# Designing a minibinder against a phage gp6-like connector protein

This site on the phage gp6-like head-tail connector protein from Sphingomonas poses a mixed chemical problem. Its helices present leucine and phenylalanine side chains among polar neighbors, while the adjoining loops carry prolines and glutamates. A binder has to cover the nonpolar surface without stranding the polar groups around it.

Target sequence: MAEIVSLATAREWLKVDDEISDSLLQSLISTAVQFVADYMERPLTGERGWPDGQLPPPVVHGIRVALIDLFNNPEDPFSNLTALTALVGPYSRPSVG

Starting minibinder, 82 residues: SRPFEELRQAVIRVFKREFPGDPEYVERVKRAVLNPDVYLPQIELIVWRAAKGMSLSGKLELARHFSKLLTEKEVKDVLRLN

Here is the predicted structure of the unmutated complex.
């Protein structure tokens, strides 16, 4: 089953080599993916999401933005969602408020 | 959980002692760690980024608390004790 974001891809995005452990990095990836899924109010994978490995490129970039934000600002992550909204908004579950 | 709450308090105590010259940073860490939504990986990342600047004494105090929640390998990785 294809991973949404591999460890190798995450290391490239964060510009880290072997500084951070696989275990911690995988936890950060999982957090970023779950945050984006929750923000979009829809599952990203599985029967009700996109097929494995086939997220729209803007959604993939949203995960990248979220991961970079968490990694660089772990004391106050996700405090500015302007870029994320612009990237994933068209693919998110509409809010009827 | 009691071990997780003890870890949160230990991080605040250790960061105050280890980074007295950067009180704004310490306050941001304290606010993050006391946030009821904080996750263990978030605390691990905060500590991992700060570990390069910590004394061995601070690292070992945090290791004692992390050991109740993480494997030995994970504790060493977070605290850069390899």

All structures and binding effects described here are computed, not measured. The binder begins with its third helix across the site, supported by helices 2 and 5. Each trial modifies the baseline, meaning the best design so far.

## Trial 1: Leu45His and Trp48Lys

Both substitutions fall in binder helix 3. Leu45 rests against target Leu28, Leu70, Phe71 and Pro74, while Trp48 covers target Glu19, Ile20, Leu24 and Phe71 and hydrogen-bonds to the Glu19 backbone. Computed binding drops sharply, and no reliable bound arrangement emerges. Polar side chains probably suit this greasy patch poorly, though the two effects cannot be separated.

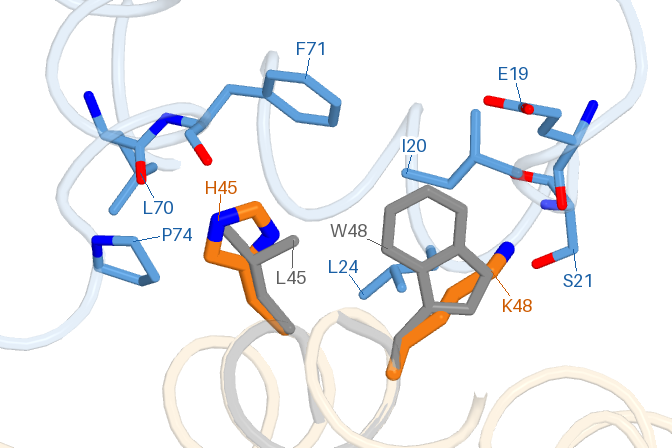
Leu45His and Trp48Lys overlaid on the earlier pose, with old side chains gray, new ones orange, and target residues including Leu24, Phe71 and Pro74 blue. Dashes in these pictures mark polar contacts in a single prediction; the discussion ignores those that don't recur across predictions.

## Trial 2: Glu44Phe

Binder Glu44, in helix 3, lies against target Leu24. Phenylalanine here is strongly disfavored by the calculation, which cannot place the binder with confidence. A neighboring leucine is apparently no guarantee that an aromatic ring will fit.

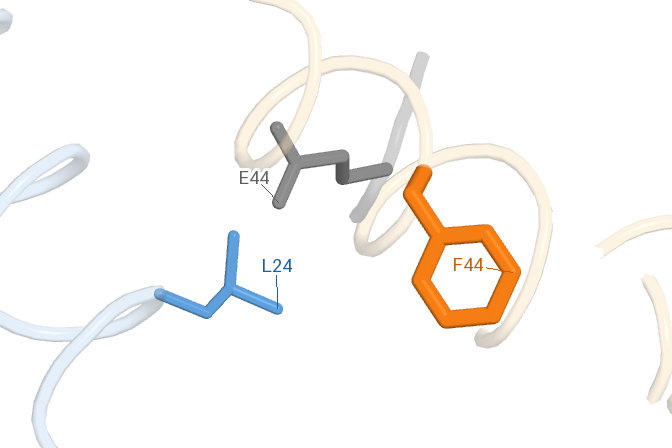
Glu44Phe overlaid on the earlier pose, beside target Leu24.

## Trial 3: Ile46Tyr

Tyrosine replaces binder Ile46, which meets target Pro74 and Glu75 from helix 3. The result is a large predicted loss, with no dependable docking. The longer ring may be too bulky against this loop.

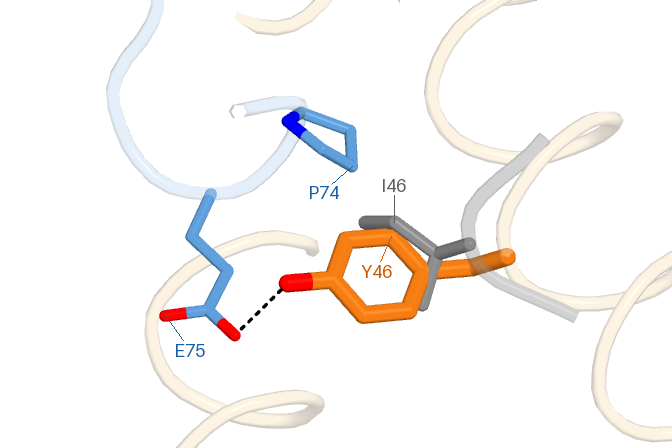
Ile46Tyr with target Pro74 and Glu75.

## Trial 4: Tyr25Arg

Tyr25, in binder helix 2, only grazes target Glu75. With arginine, computed binding goes down steeply and the binder's placement becomes uncertain. The contacts do not explain this, since a positive charge might seem to suit the glutamate.

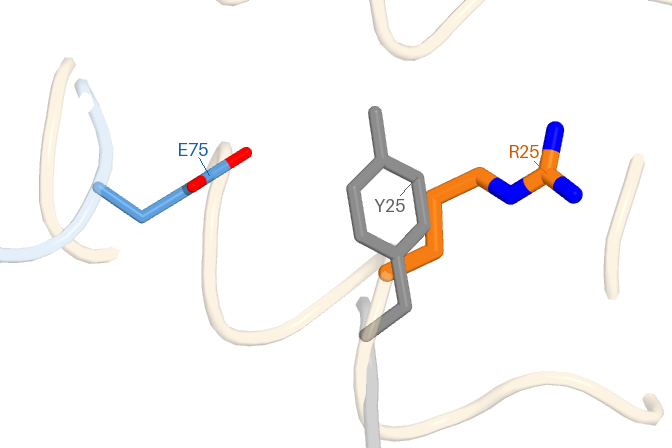
Tyr25Arg overlaid on the earlier pose, near target Glu75.

## Trial 5: Leu45Thr

This time binder Leu45 changes alone, in its seat among target Leu28, Leu70, Phe71 and Pro74. Threonine brings a large predicted loss and no convincing complex. Shorter, polar and less comfortable in a helix, it probably cannot fill the space as leucine does.

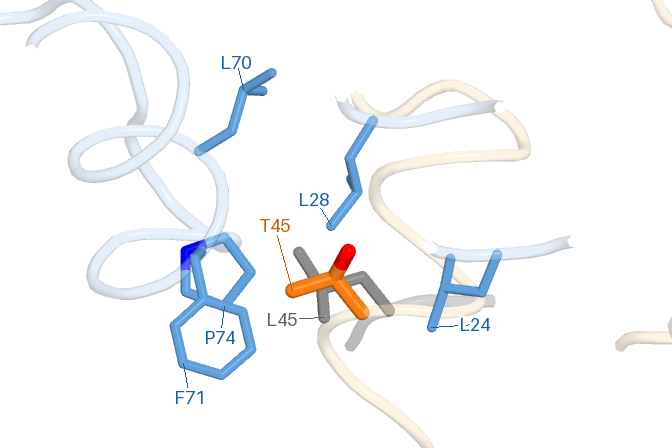
Leu45Thr among target Leu24, Leu28, Leu70, Phe71 and Pro74.

## Trial 6: Gln42Gly

Binder Gln42, in helix 3, hydrogen-bonds to the backbone of target Pro74. The calculation heavily disfavors glycine, so the starting design remains the baseline. Gly42 hardly reaches Pro74, binder Arg28 leaves target Glu75, and binder Trp48 and Glu74 lose their hydrogen bonds to the target. The glutamine may therefore help position the whole interface.

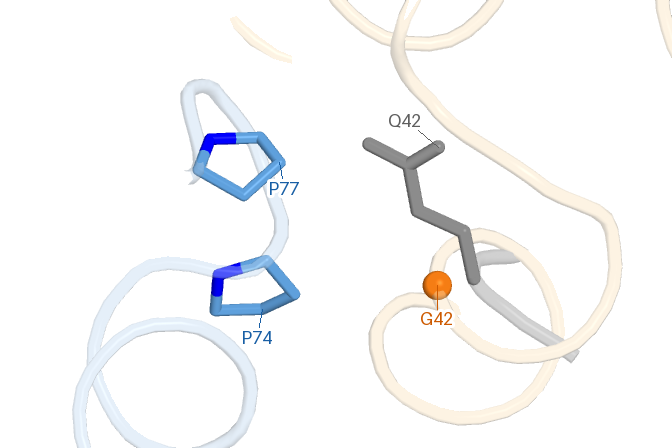
Gln42Gly with target Pro74 and Pro77.

## Trial 7: Tyr25Thr and Arg28Lys

Both helix 2 residues face target Glu75, which Tyr25 brushes and Arg28 contacts more fully. Computed binding goes up, and the pair enters the baseline.

Thr25 has no lasting contact, while Lys28 stays against Glu75. Binder Gln42 gains packing with target Leu70 and Pro77, and binder Arg80 forms a salt bridge to target Glu19. In exchange, binder Leu45 loses target Leu70, and binder Trp48 loses target Phe71 and its hydrogen bond to Glu19. A small resettling of the binder may underlie the gain, which cannot be assigned to either substitution.

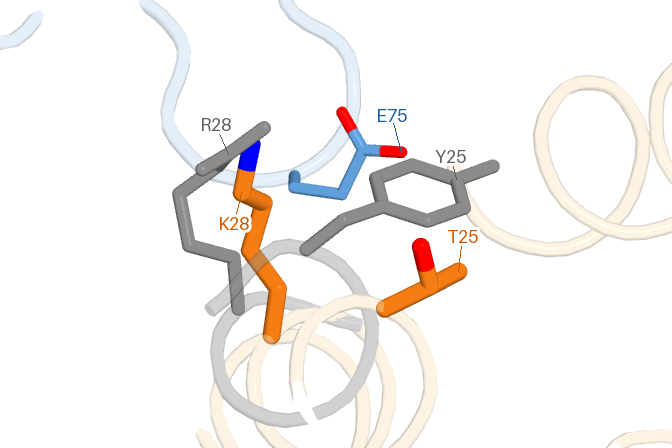
Tyr25Thr and Arg28Lys around target Glu75.

## Trial 8: Thr25His, Glu44Gln and Glu74Gln

On the binder, Thr25 has no stable partner, Glu44 leans on target Leu24, and Glu74 in helix 5 skims target Ser23. Together the substitutions give a predicted gain, and all are carried forward.

His25 lies against target Glu75 and hydrogen-bonds to it, both glutamines keep the earlier contacts, and binder Gln42 adds packing with target Pro74. The new bond may help, as may removing two negative charges near an acidic target, but neither effect is isolated.

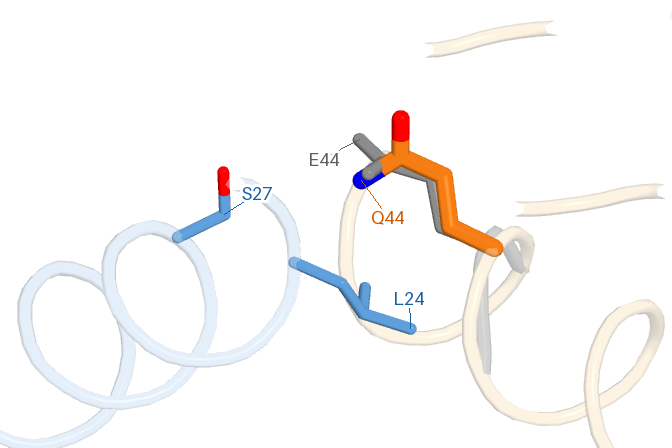
Glu44Gln beside target Leu24 and Ser27.

## Trial 9: Lys28Arg

Binder Lys28, alongside target Glu75, reverts to arginine. Computed binding is essentially unchanged, and the baseline keeps lysine. Arginine makes the same contact, suggesting that the two are interchangeable here.

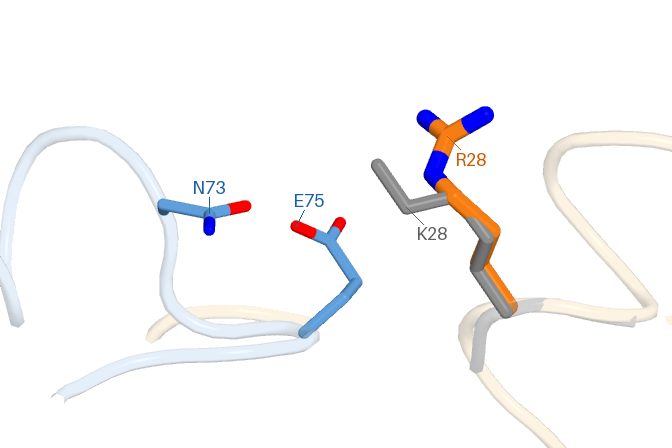
Lys28Arg with target Asn73 and Glu75.

## Trial 10: Pro41Trp and Leu45Trp

In binder helix 3, Pro41 sits against target Ser27, and Leu45 against target Leu28, Phe71 and Pro74. The two tryptophans are strongly disfavored by the calculation, leaving no trustworthy pose. Either ring, or both, could crowd the helix off the surface.

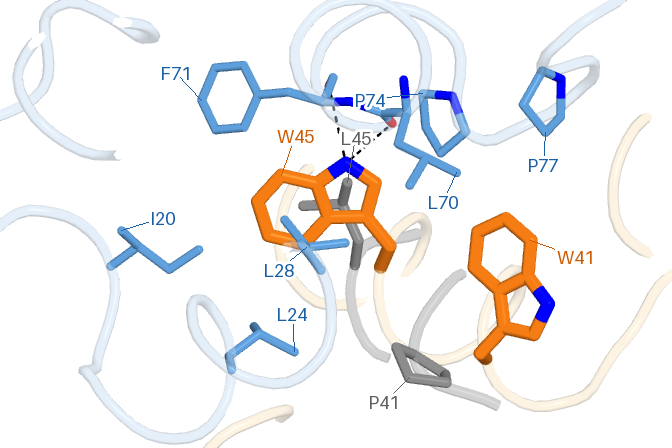
Pro41Trp and Leu45Trp with target residues including Leu24, Leu28, Phe71 and Pro74.

## Trial 11: Val29Leu

Val29, in binder helix 2, makes glancing contact with target Glu75. Leucine produces a predicted loss and is not kept. It touches Glu75 just as lightly, while binder Gln42 loses its packing against target Pro74, so the extra bulk may act indirectly.

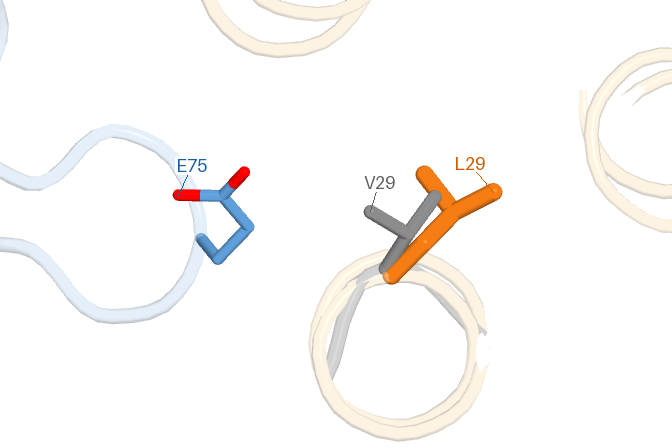
Val29Leu near target Glu75.

## Trial 12: Pro41Gly

Glycine replaces binder Pro41, removing the ring that rests on target Ser27. The calculation favors this variant, which becomes the baseline.

Gly41 only brushes target Leu28 and Thr31, but Tyr39 in the nearby binder loop now reaches target Gln34 and Phe35 and hydrogen-bonds to Asp38. Binder Gln42 and Gln44 give up packing against target Pro74 and Leu24, respectively. Less bulk or a freer backbone probably lets the tyrosine settle along the target helix.

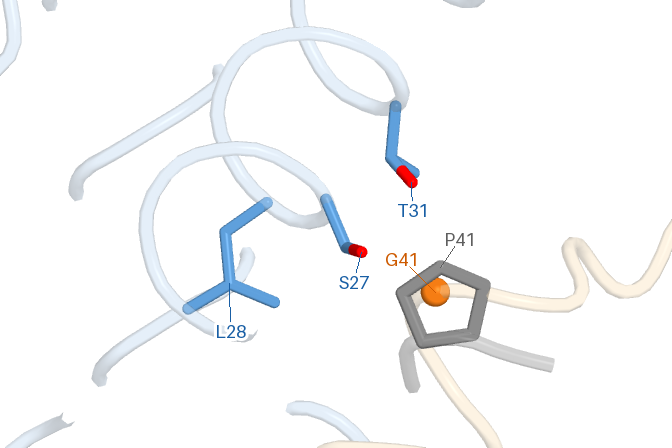
Pro41Gly with target Ser27, Leu28 and Thr31.

## Trial 13: Tyr39Asn and Leu45Val

Binder Tyr39 spans target Thr31, Gln34, Phe35 and Asp38, while binder Leu45 contacts target Leu28, Phe71 and Pro74. Shortening both sends computed binding far down. Asn39 retains only a faint touch on Thr31, Val45 misses Phe71, and binder His25 loses its hydrogen bond to target Glu75. Reduced coverage at either substituted position could be responsible.

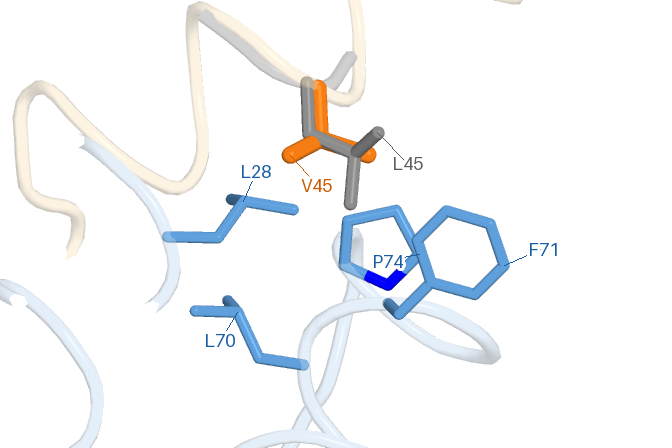
Leu45Val among target Leu28, Leu70, Phe71 and Pro74.

## Trial 14: Trp48Phe

Binder Trp48 lies over target Glu19, Ile20 and Leu24. Phenylalanine makes little predicted difference, so tryptophan stays. The smaller ring contacts only Leu24, which suggests that the other two contacts add little.

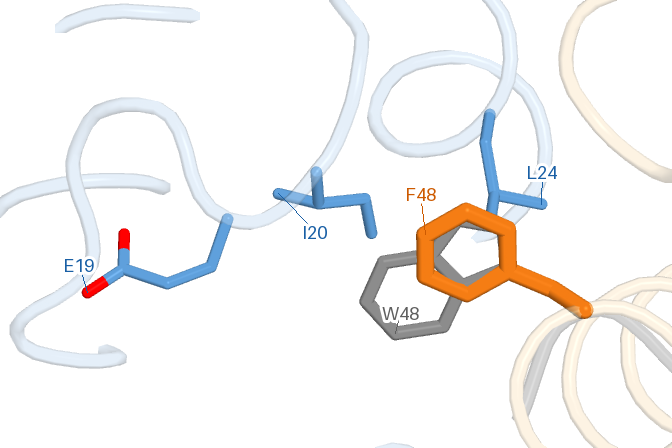
Trp48Phe with target Glu19, Ile20 and Leu24.

## Trial 15: Arg8Lys, Tyr39Arg and Gln74Glu

Arg8, in binder helix 1, has no persistent target contact. Binder Tyr39 runs along target Thr31, Gln34, Phe35 and Asp38, and binder Gln74 grazes target Ser23 and Ser27. Computed binding holds roughly level, and the baseline stands.

Arg39 keeps Thr31 and Phe35 and forms a salt bridge with Asp38, while contacts at the other two positions are unchanged. Arginine plausibly mimics tyrosine's long body and polar tip, although offsetting effects are possible.

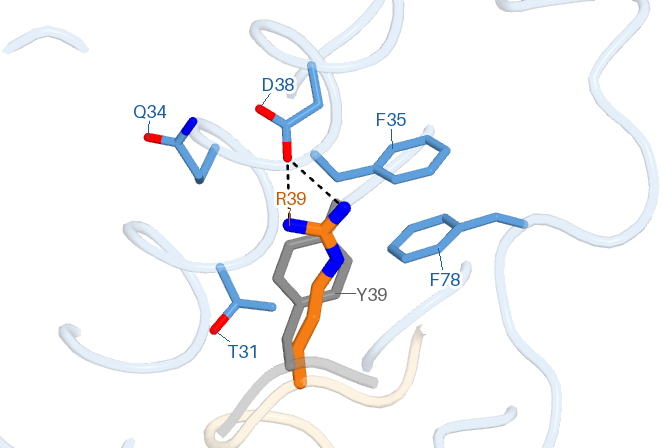
Tyr39Arg with target Thr31, Gln34, Phe35, Asp38 and Phe78.

## Trial 16: Lys28Ser

Serine replaces binder Lys28 next to target Glu75. There is no clear predicted gain or loss, and lysine is retained. Ser28 hydrogen-bonds to Glu75 and binder Val29 now presses against that glutamate, so a positive charge seems dispensable here.

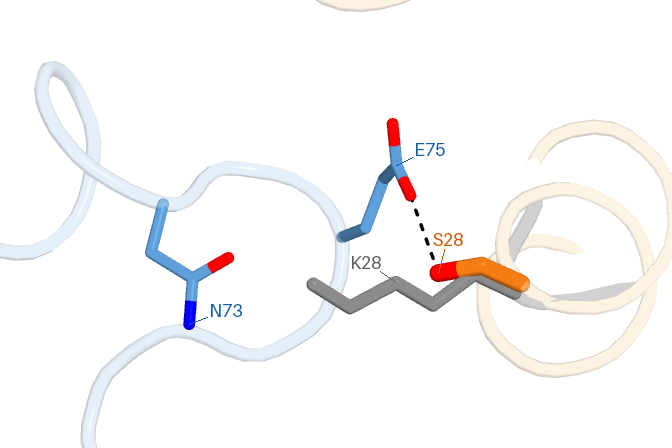
Lys28Ser with target Asn73 and Glu75.

## Trial 17: Gly41Arg, Lys73Met and Val78Ile

Binder Gly41 lightly touches target Leu28 and Thr31, while Lys73 and Val78 in helix 5 just reach target Ser23 and Leu24, respectively. The predicted loss is large, with no well-defined complex, and the substitutions are dropped. Crowding by Arg41 would fit the earlier results at that position, but the other two may contribute.

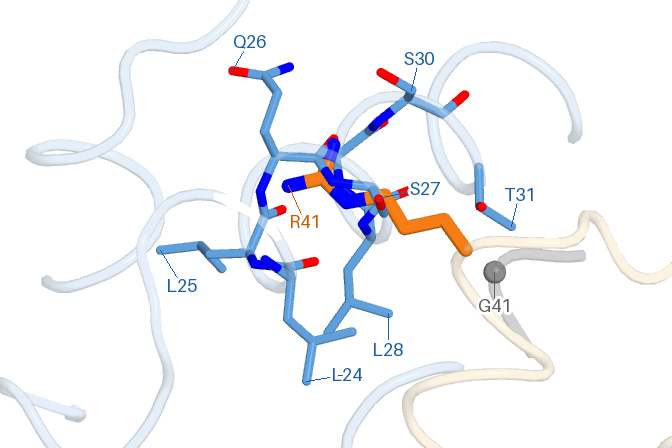
Gly41Arg overlaid on the earlier pose, beside target residues Leu24 through Thr31.

## The final design and what the target wants

The best design is the baseline from trial 12, which the calculation favors far above the start and docks with confidence. It carries Tyr25His, Arg28Lys, Pro41Gly, Glu44Gln and Glu74Gln.

Final sequence: SRPFEELRQAVIRVFKREFPGDPEHVEKVKRAVLNPDVYLGQIQLIVWRAAKGMSLSGKLELARHFSKLLTEKQVKDVLRLN

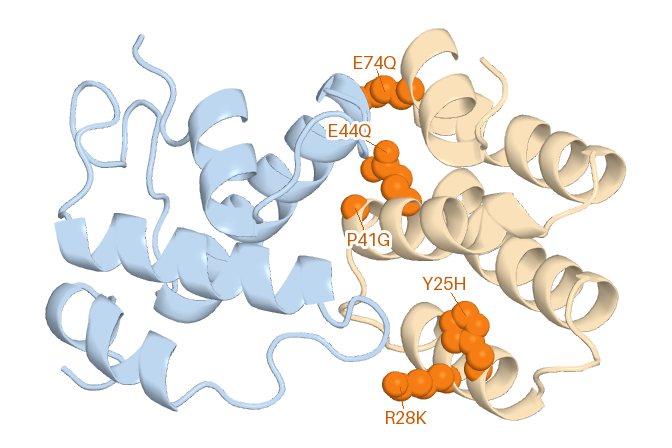
The final complex, with the target pale blue, the binder pale orange, and side chains that differ from the start as orange spheres.

The predictions favor a closely fitted nonpolar center on binder helix 3: leucine at 45 against target Leu28, Phe71 and Pro74, isoleucine at 46 against target Pro74 and Glu75, and tryptophan or phenylalanine at 48 over target Leu24. They prefer glycine at binder position 41, apparently so that a long, polar-tipped residue at 39 can reach target Phe35 and Asp38.

Around that center, they favor hydrogen-bonding side chains. Binder Gln42 and Arg49 engage the target backbone at Pro74 and Phe71, His25 meets target Glu75, Gln44 meets target Ser27, and Asp77 meets target Ser21 and Ser23, though Arg49 and Asp77 are never varied. Binder position 28 accepts lysine, arginine or serine.

On the binder, the predictions argue against threonine at 45, stripping the side chain from 42, large rings at 44 or 46, arginine at 25 and leucine at 29. Bulk at 41 and other departures from leucine at 45 also look unfavorable, although that evidence comes only from combined substitutions.